# Designing a minibinder for an antitoxin domain

The target is an antitoxin Xre/MbcA/ParS-like toxin-binding domain-containing protein.

Target sequence: MDILKLDTKTQSNLTLQLFKILENWHLEDIEQLKLLDLYGVIKPRHLCLYKNLYKLFDFDERLIKRTEIILGVSESLGTTFPINKEYGAIWLKRPVKKFKHKTPLELMLSGDTGMMRVWYFLDCTQGWKN

Starting binder: MSARERESREVFRDARRMAFRAYEKGDPEGKEASRLLLFFQMWRLNIISSEYAEAVIRSYPSPLARRLLRLLRREQQ

Here is the predicted structure of the unmutated complex.
């Protein structure tokens, strides 16, 4: 399946939005790389080159998949914690009973399945409110 | 919450649920849903223009794409 073909301006804006989200979650560079599925591909000390758009990501199928999930989790956290957005970042780092007392961030760092579990959990908690 | 807001949330929830199936089973309809959801979210975040978003969403023949296109047009007004 062909990957999404975005022009350079769109890819740059998407990149900036991704890093805005990841920085608002107060993640270390290694954690950001793991969520993007780029750990071991881009060294942590070089990540800043992508954050300032000096280097550009190639949005392949895997990065598009991670992008969808990160945007989805961010949107769902905003809906869950509408008054103080910092609570979303805090929530990611607190143990959750349904996750066998692991943090949502621990699940997300474990890979695709963990990231989807966190997104699905947030979706279920919103389903019957409003 | 207005009827418009309720319909909007329902369409997005339907799209998310179909996208979850794509990640679990590789379902073609679910993969389409996740792409449509991504483009709609990019539009809401001002990453792409209304014209670009409409063109992409219109290119999909599914009922979900038609629902999203209608929603996008209403949100512009």
């Amino acid at each position: 399946m062909d990957i999404l073909k975005l022009d350079t301006k769109t890819q740059s804006n998407l990149t900036l939005q991704l890093f805005k989200i990841l920085e608002n979650w107060h993640l270390e560079d290694i954690e950001q790389l793991k969520l993007l599925d780029l750990y071991g591909v881009i060294k942590p000390r070089h990540l800043c080159l992508y954050k300032n758009l000096y280097k550009l990501f190639d949005f392949d199928e895997r990065l598009i998949k991670r992008t969808e999930i990160i945007l989805g989790v961010s949107e769902s956290l905003g809906t869950t914690f509408p008054i103080n957005k910092e609570y979303g970042a805090i929530w990611l780092k607190r143990p959750v009973k349904k996750f066998k007392h692991k943090t949502p961030l621990e699940l997300m760092l474990s890979g695709d399945t963990g990231m989807m579990r966190v997104w699905y959990f947030l979706d279920c908690t919103q389903g019957w409110k409003n | 919450m207005s009827a418009r807001e309720r319909e909007s949330r329902e369409v997005f929830r339907d799209a998310r649920r179909m996208a979850f199936r794509a990640y679990e089973k590789g379902d073609p309809e679910g993969k389409e849903a996740s792409r449509l959801l991504l483009f709609f979210q990019m539009w809401r975040l001002n990453i792409i223009s209304s014209e670009y978003a409409e063109a992409v969403i219109r290119s999909y023949p599914s009922p979900l794409a038609r629902r999203l296109l209608r929603l996008l047009r209403r949100e512009q007004q």

Every structure and every effect on binding described here comes from computation, not experiment.

## Step 1: M1Y and F20Y

What do tyrosines at the binder's tip and in its first helix do?

Prediction: The score is essentially unchanged, so the starting design remains the incumbent. Tyr20 keeps the target's Met116 and Trp119 but trades Tyr120 and Asp123 for Ile69 and a hydrogen bond to Glu68. Tyr1 only grazes the target.

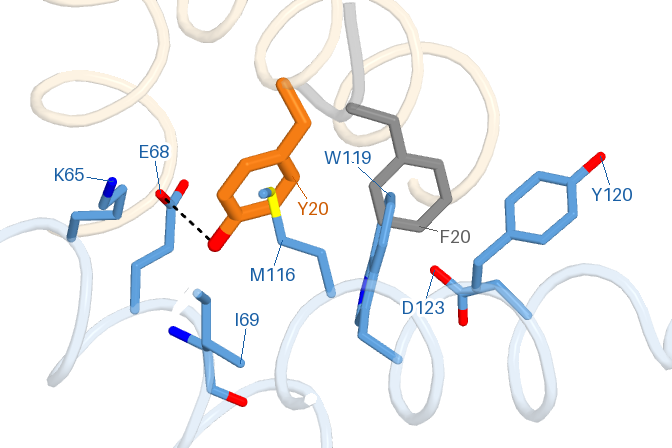
F20Y near target Glu68, Met116 and Trp119, with the old side chain gray, the new one orange and target residues blue. Only one of the repeated predictions is pictured each time, with dashes for its possible hydrogen bonds; the text counts only contacts that most of the models share.

## Step 2: F20L and L45P

How do leucine in the first helix and proline in the second fare?

Prediction: The design falls far behind and is dropped. It cannot be placed reliably on the target. Leucine may cover Phe20's patch poorly, or proline may distort the helix facing target Gln17.

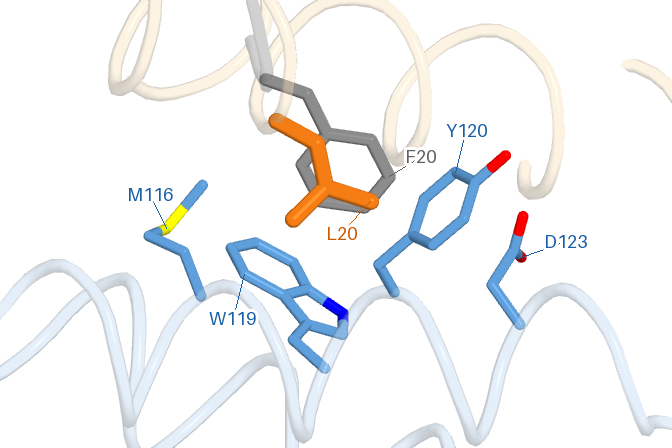
F20L with target Met116, Trp119, Tyr120 and Asp123.

## Step 3: L45I

What happens when this second-helix side chain branches nearer the backbone?

Prediction: The score holds level, and the incumbent stays. Isoleucine rests against target Gln17 as leucine does, so either shape seems acceptable.

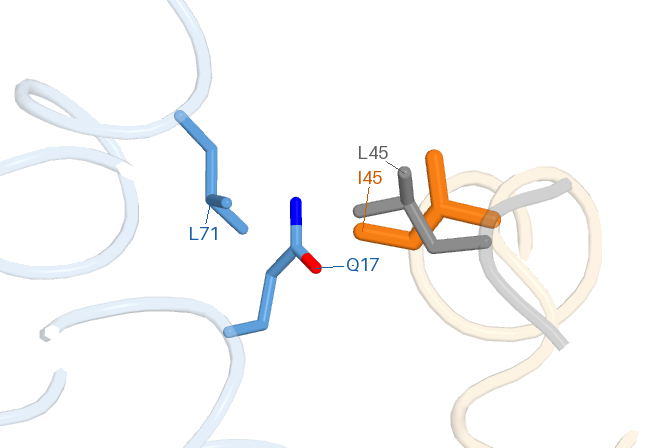
L45I with target Gln17 and Leu71.

## Step 4: A19I

What does a larger hydrophobic residue do in the first helix?

Prediction: The modelled interaction gets stronger, making this the incumbent. Ala19 has no lasting contact, whereas Ile19 reaches target Trp119. Covering more of that aromatic ring probably explains the gain, even though binder Arg44 loses its salt bridge to target Glu75.

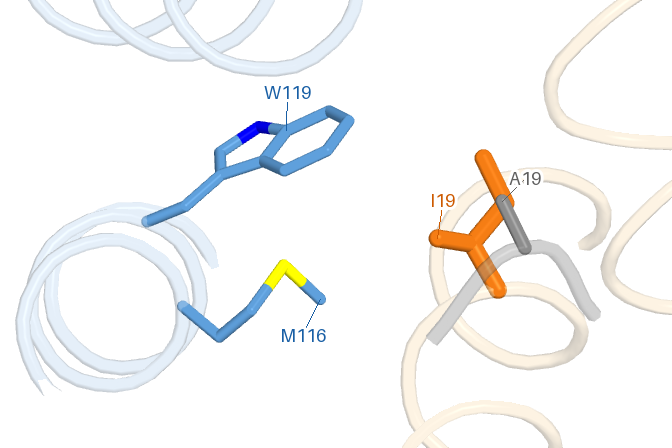
A19I with target Met116 and Trp119.

## Step 5: Q41L and I47V

What about leucine in the second helix and valine in the following loop?

Prediction: The pair scores above the incumbent and replaces it. Gln41 only brushes the target, while Leu41 settles against its Leu71 and Glu75, plausibly a better nonpolar fit. Val47 gives up target Thr10 but retains Asn13, Leu14 and Gln17. Neither change can be credited alone.

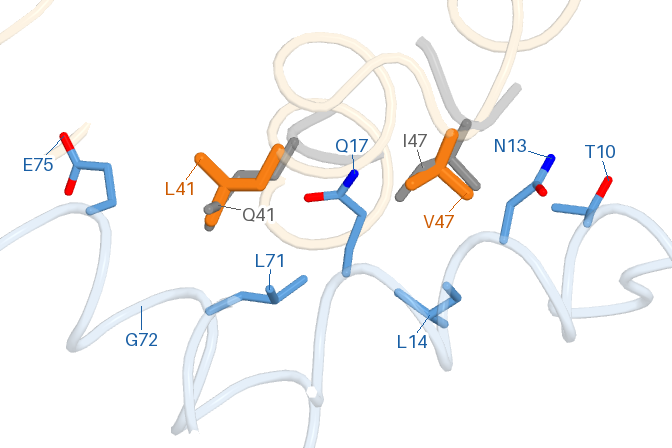
I47V and Q41L with target Thr10, Asn13, Leu14, Gln17, Leu71 and Glu75.

## Step 6: R9S and V47Q

How does the binder respond to serine in the first helix and glutamine in that loop?

Prediction: It is far inferior by the score and is discarded. No dependable bound arrangement emerges. Serine may be too short to replace Arg9 against target Thr79, and glutamine too polar to replace Val47 beside target Leu14.

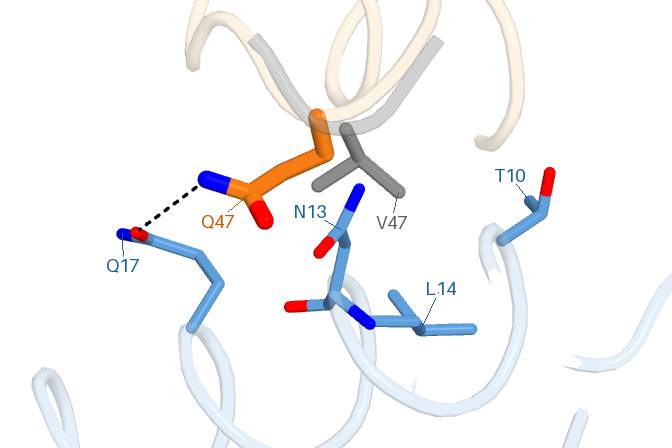
V47Q with target Thr10, Asn13, Leu14 and Gln17.

## Step 7: L41F and R44H

What do two rings do in the second helix?

Prediction: The modelled interaction gets much weaker, so the incumbent stands. Phe41 still meets target Leu71 and Glu75, but His44 loses arginine's marginal contact with Glu75. Binder residues 9, 12 and 45 also lose contacts, suggesting that added bulk or lost charge unsettles the fit.

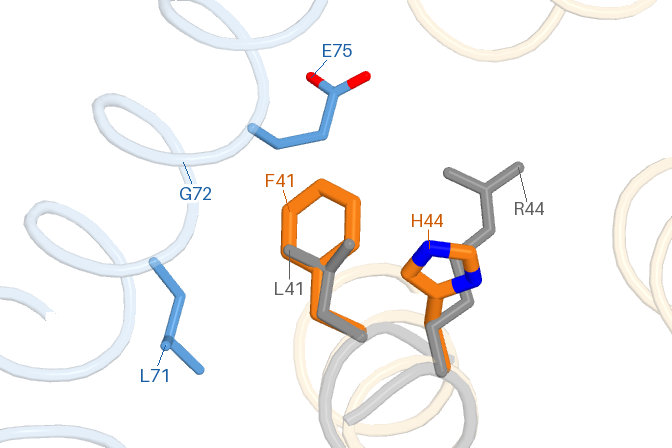
L41F and R44H with target Leu71, Gly72 and Glu75.

## Step 8: R13K and Y60L

What follows from changing a first-helix arginine and a loop tyrosine?

Prediction: The variant scores below the incumbent and is set aside. Lys13 skims target Asp123 as arginine does, and Leu60 loses a faint contact with target Ile3. These small differences do not clearly explain the decline.

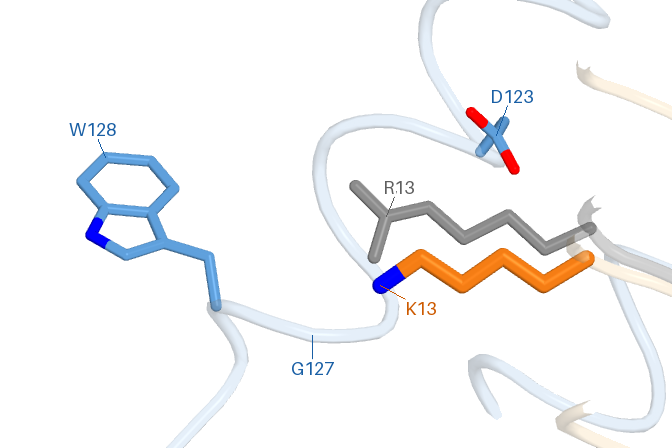
R13K with target Asp123, Gly127 and Trp128.

## Step 9: F12Y and L37D

What about a hydroxyl on the first helix and a carboxylate on the second?

Prediction: The design comes out behind and is not kept. Tyr12 loosens its contact with target Glu75, as Asp37 does with target Trp119. A charged group probably suits that ring less than leucine does. Binder Arg17 also loses its salt bridge to target Asp123.

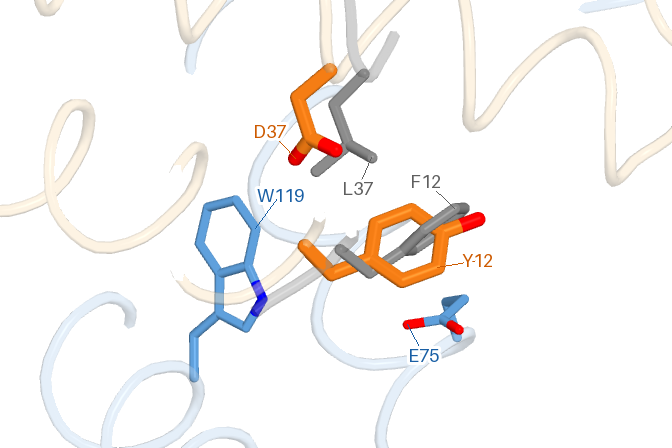
L37D and F12Y with target Glu75 and Trp119.

## Step 10: F20R and Y23R

How do arginines compare with two aromatics in the first helix?

Prediction: They are inferior by the score, and the aromatics stay. Of Phe20's partners on the target, Arg20 retains only Tyr120. Arg23 keeps target Met116, but loses tyrosine's hydrogen bond to the Thr113 backbone and approaches the likewise positive Lys65. Lost packing and repulsion may both contribute.

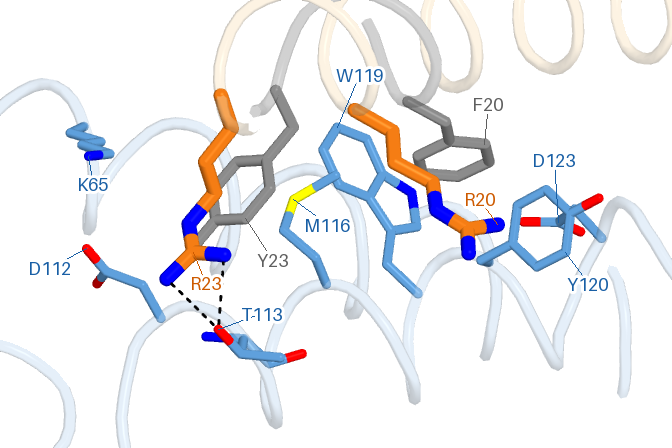
Y23R and F20R with target Lys65, Thr113, Met116, Trp119 and Tyr120.

## Step 11: R6Q and L37I

What do glutamine early in the first helix and isoleucine in the second bring?

Prediction: The modelled interaction weakens, leaving the incumbent in place. Gln6 gives up a glancing contact with target Asn130, while Ile37 still meets target Trp119. Binder Arg16 loses a hydrogen bond to target Gln126, but the cause of the decline is unclear.

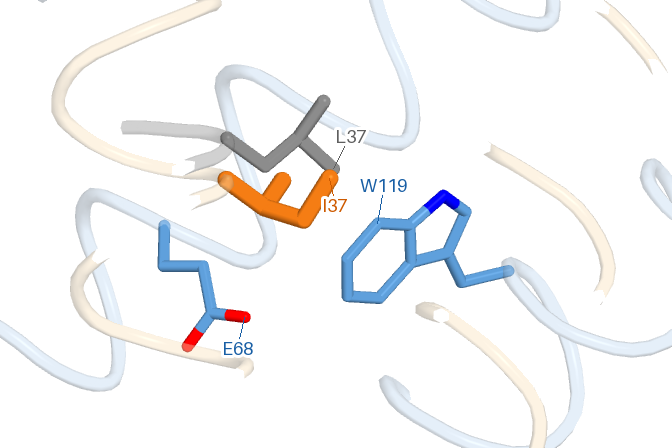
L37I with target Glu68 and Trp119.

## Step 12: M42S and I48V

What happens with smaller side chains in the second helix and its adjoining loop?

Prediction: The pair scores far below the incumbent and is dropped. Met42 nestles against target Leu6 and Leu14, whereas serine hardly reaches Leu14 and Leu71. Val48 sits closer against target Thr10, so the lost methionine packing is the likelier cause.

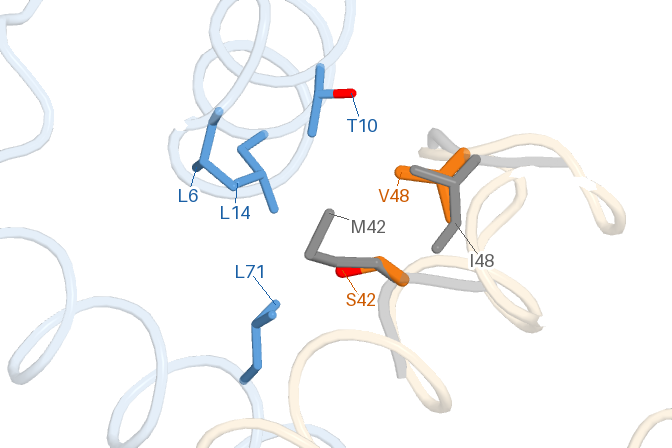
M42S and I48V with target Leu6, Thr10, Leu14 and Leu71.

## Step 13: S34N and L72K

How do asparagine in the second helix and lysine in the fourth fare?

Prediction: This design comes out ahead and becomes the incumbent. The longer Asn34 lies against target Glu68, which serine only skims. Position 72 has no stable target contact either way, though lysine could help indirectly through the binder's fold or charge.

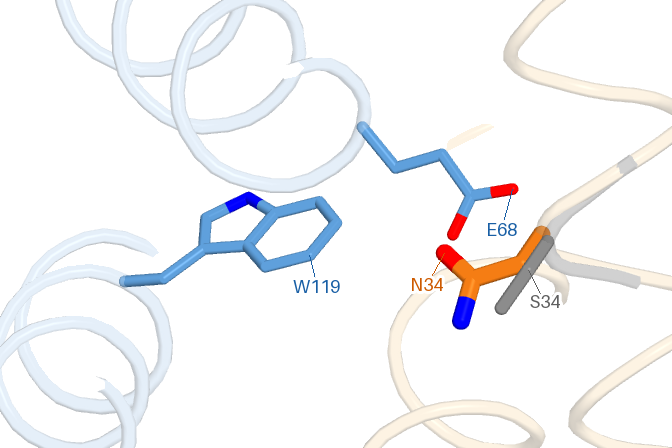
S34N with target Glu68 and Trp119.

## Step 14: G26P and N46G

What does stiffening one binder loop and loosening another do?

Prediction: The result is superior by the score, and both changes carry forward. Neither new residue holds a target contact, and Asn46's slight touch on target Asn13 disappears. Contacts do not explain the gain; loop geometry might.

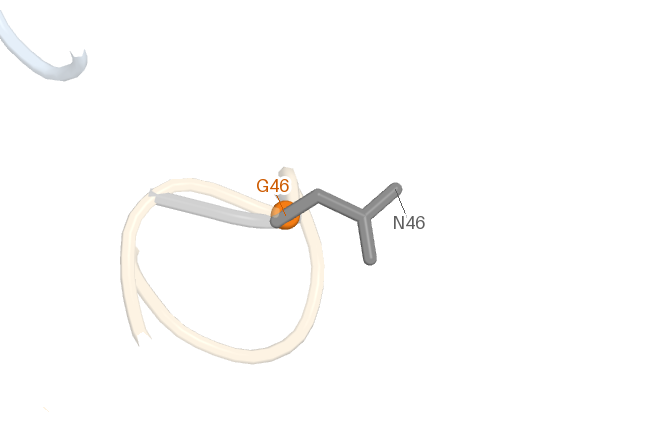
N46G, with no target residue near enough to draw.

## Step 15: F12L

What if this first-helix ring becomes a leucine?

Prediction: The score is about the same, and the incumbent remains. Leu12 has less contact with target Glu75, but binder Arg44 gains a salt bridge there and binder Leu45 reaches target Leu71, perhaps compensating.

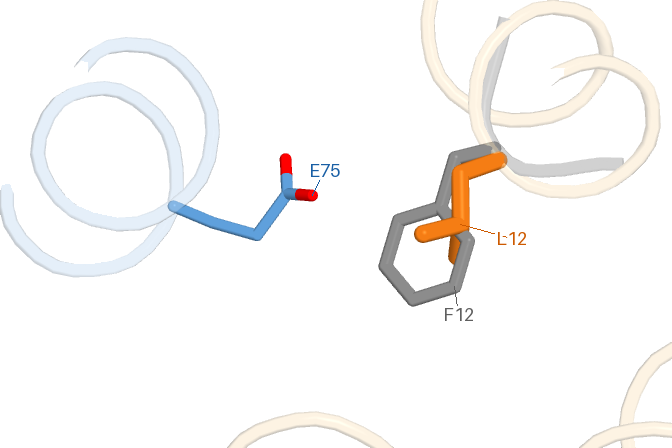
F12L with target Glu75.

## Step 16: R17K and R44A

What follows from replacing an arginine in each of the first two helices?

Prediction: The modelled interaction becomes much weaker, so both arginines stay. Lys17 keeps the charge but not the salt bridge to target Asp123, perhaps lacking arginine's reach. Ala44 loses a light contact with target Glu75, and binder Val47 loses its backbone hydrogen bond to target Asn13.

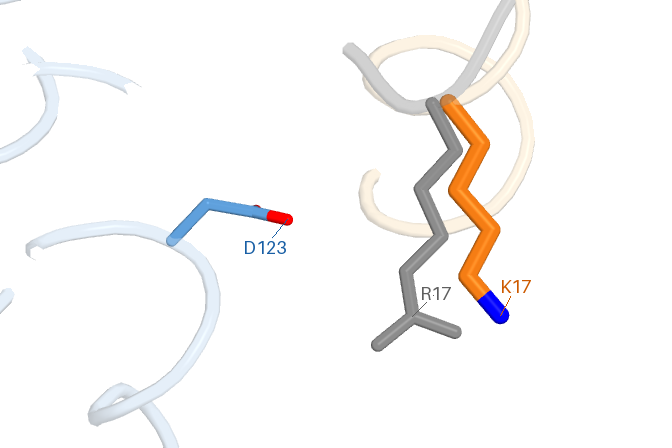
R17K with target Asp123.

## Step 17: R35A and L37I

How do alanine and isoleucine work together in the second helix?

Prediction: The variant lands far behind and is not adopted. Ala35 touches target Met1 but forfeits arginine's salt bridge to Asp2 and packing against Leu4. This time Ile37 also loses target Trp119. Isoleucine appears here and in step 11, but never alone, so its share is uncertain.

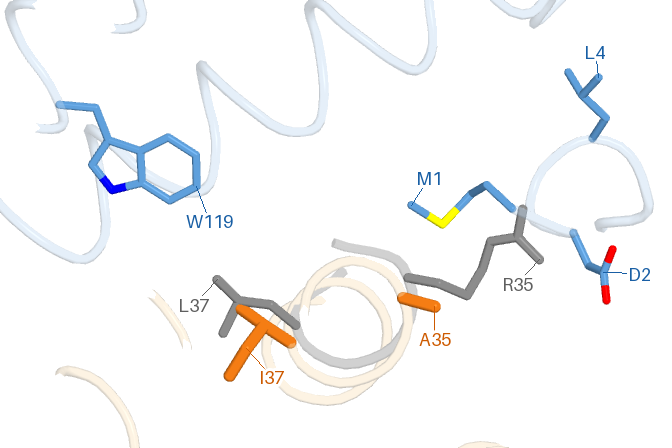
R35A and L37I with target Met1, Asp2, Leu4 and Trp119.

## The resulting design

The best design comes from step 14 and carries A19I, G26P, S34N, Q41L, N46G, I47V and L72K. It scores far above the start, with a confidently modelled interface.

Final binder: MSARERESREVFRDARRMIFRAYEKPDPEGKEANRLLLFFLMWRLGVISSEYAEAVIRSYPSPLARRLLRLKRREQQ

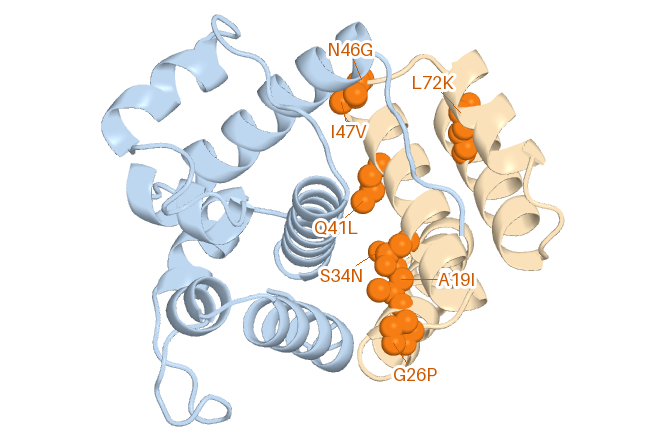
The final complex, with the target pale blue, the binder pale orange and changed side chains as orange spheres.

## What this target wants

The predictions favor hydrophobic cover for the target's Met116 and Trp119 patch, supplied by binder Ile19, Phe20, Tyr23 and Leu37. Ile19 is the only gain isolated by a single change. A second nonpolar group, binder Leu41, Met42, Leu45 and Val47, fits along target Leu71, Leu14 and Gln17. Position 45 also accepts isoleucine, and position 12 accepts leucine.

Around these patches, the models favor arginines facing target acids: Arg16 with Glu75 and Asp123, Arg17 with Asp123, and Arg35 with Asp2. Binder Asn34 adds contact with target Glu68.

The predictions disfavor charges at binder positions 20, 23 and 37, polar residues at 42 and 47, phenylalanine at 41, proline at 45, and replacing Arg17, Arg35 or Arg44. Each of these warnings comes from paired changes, so the individual effects remain inferences.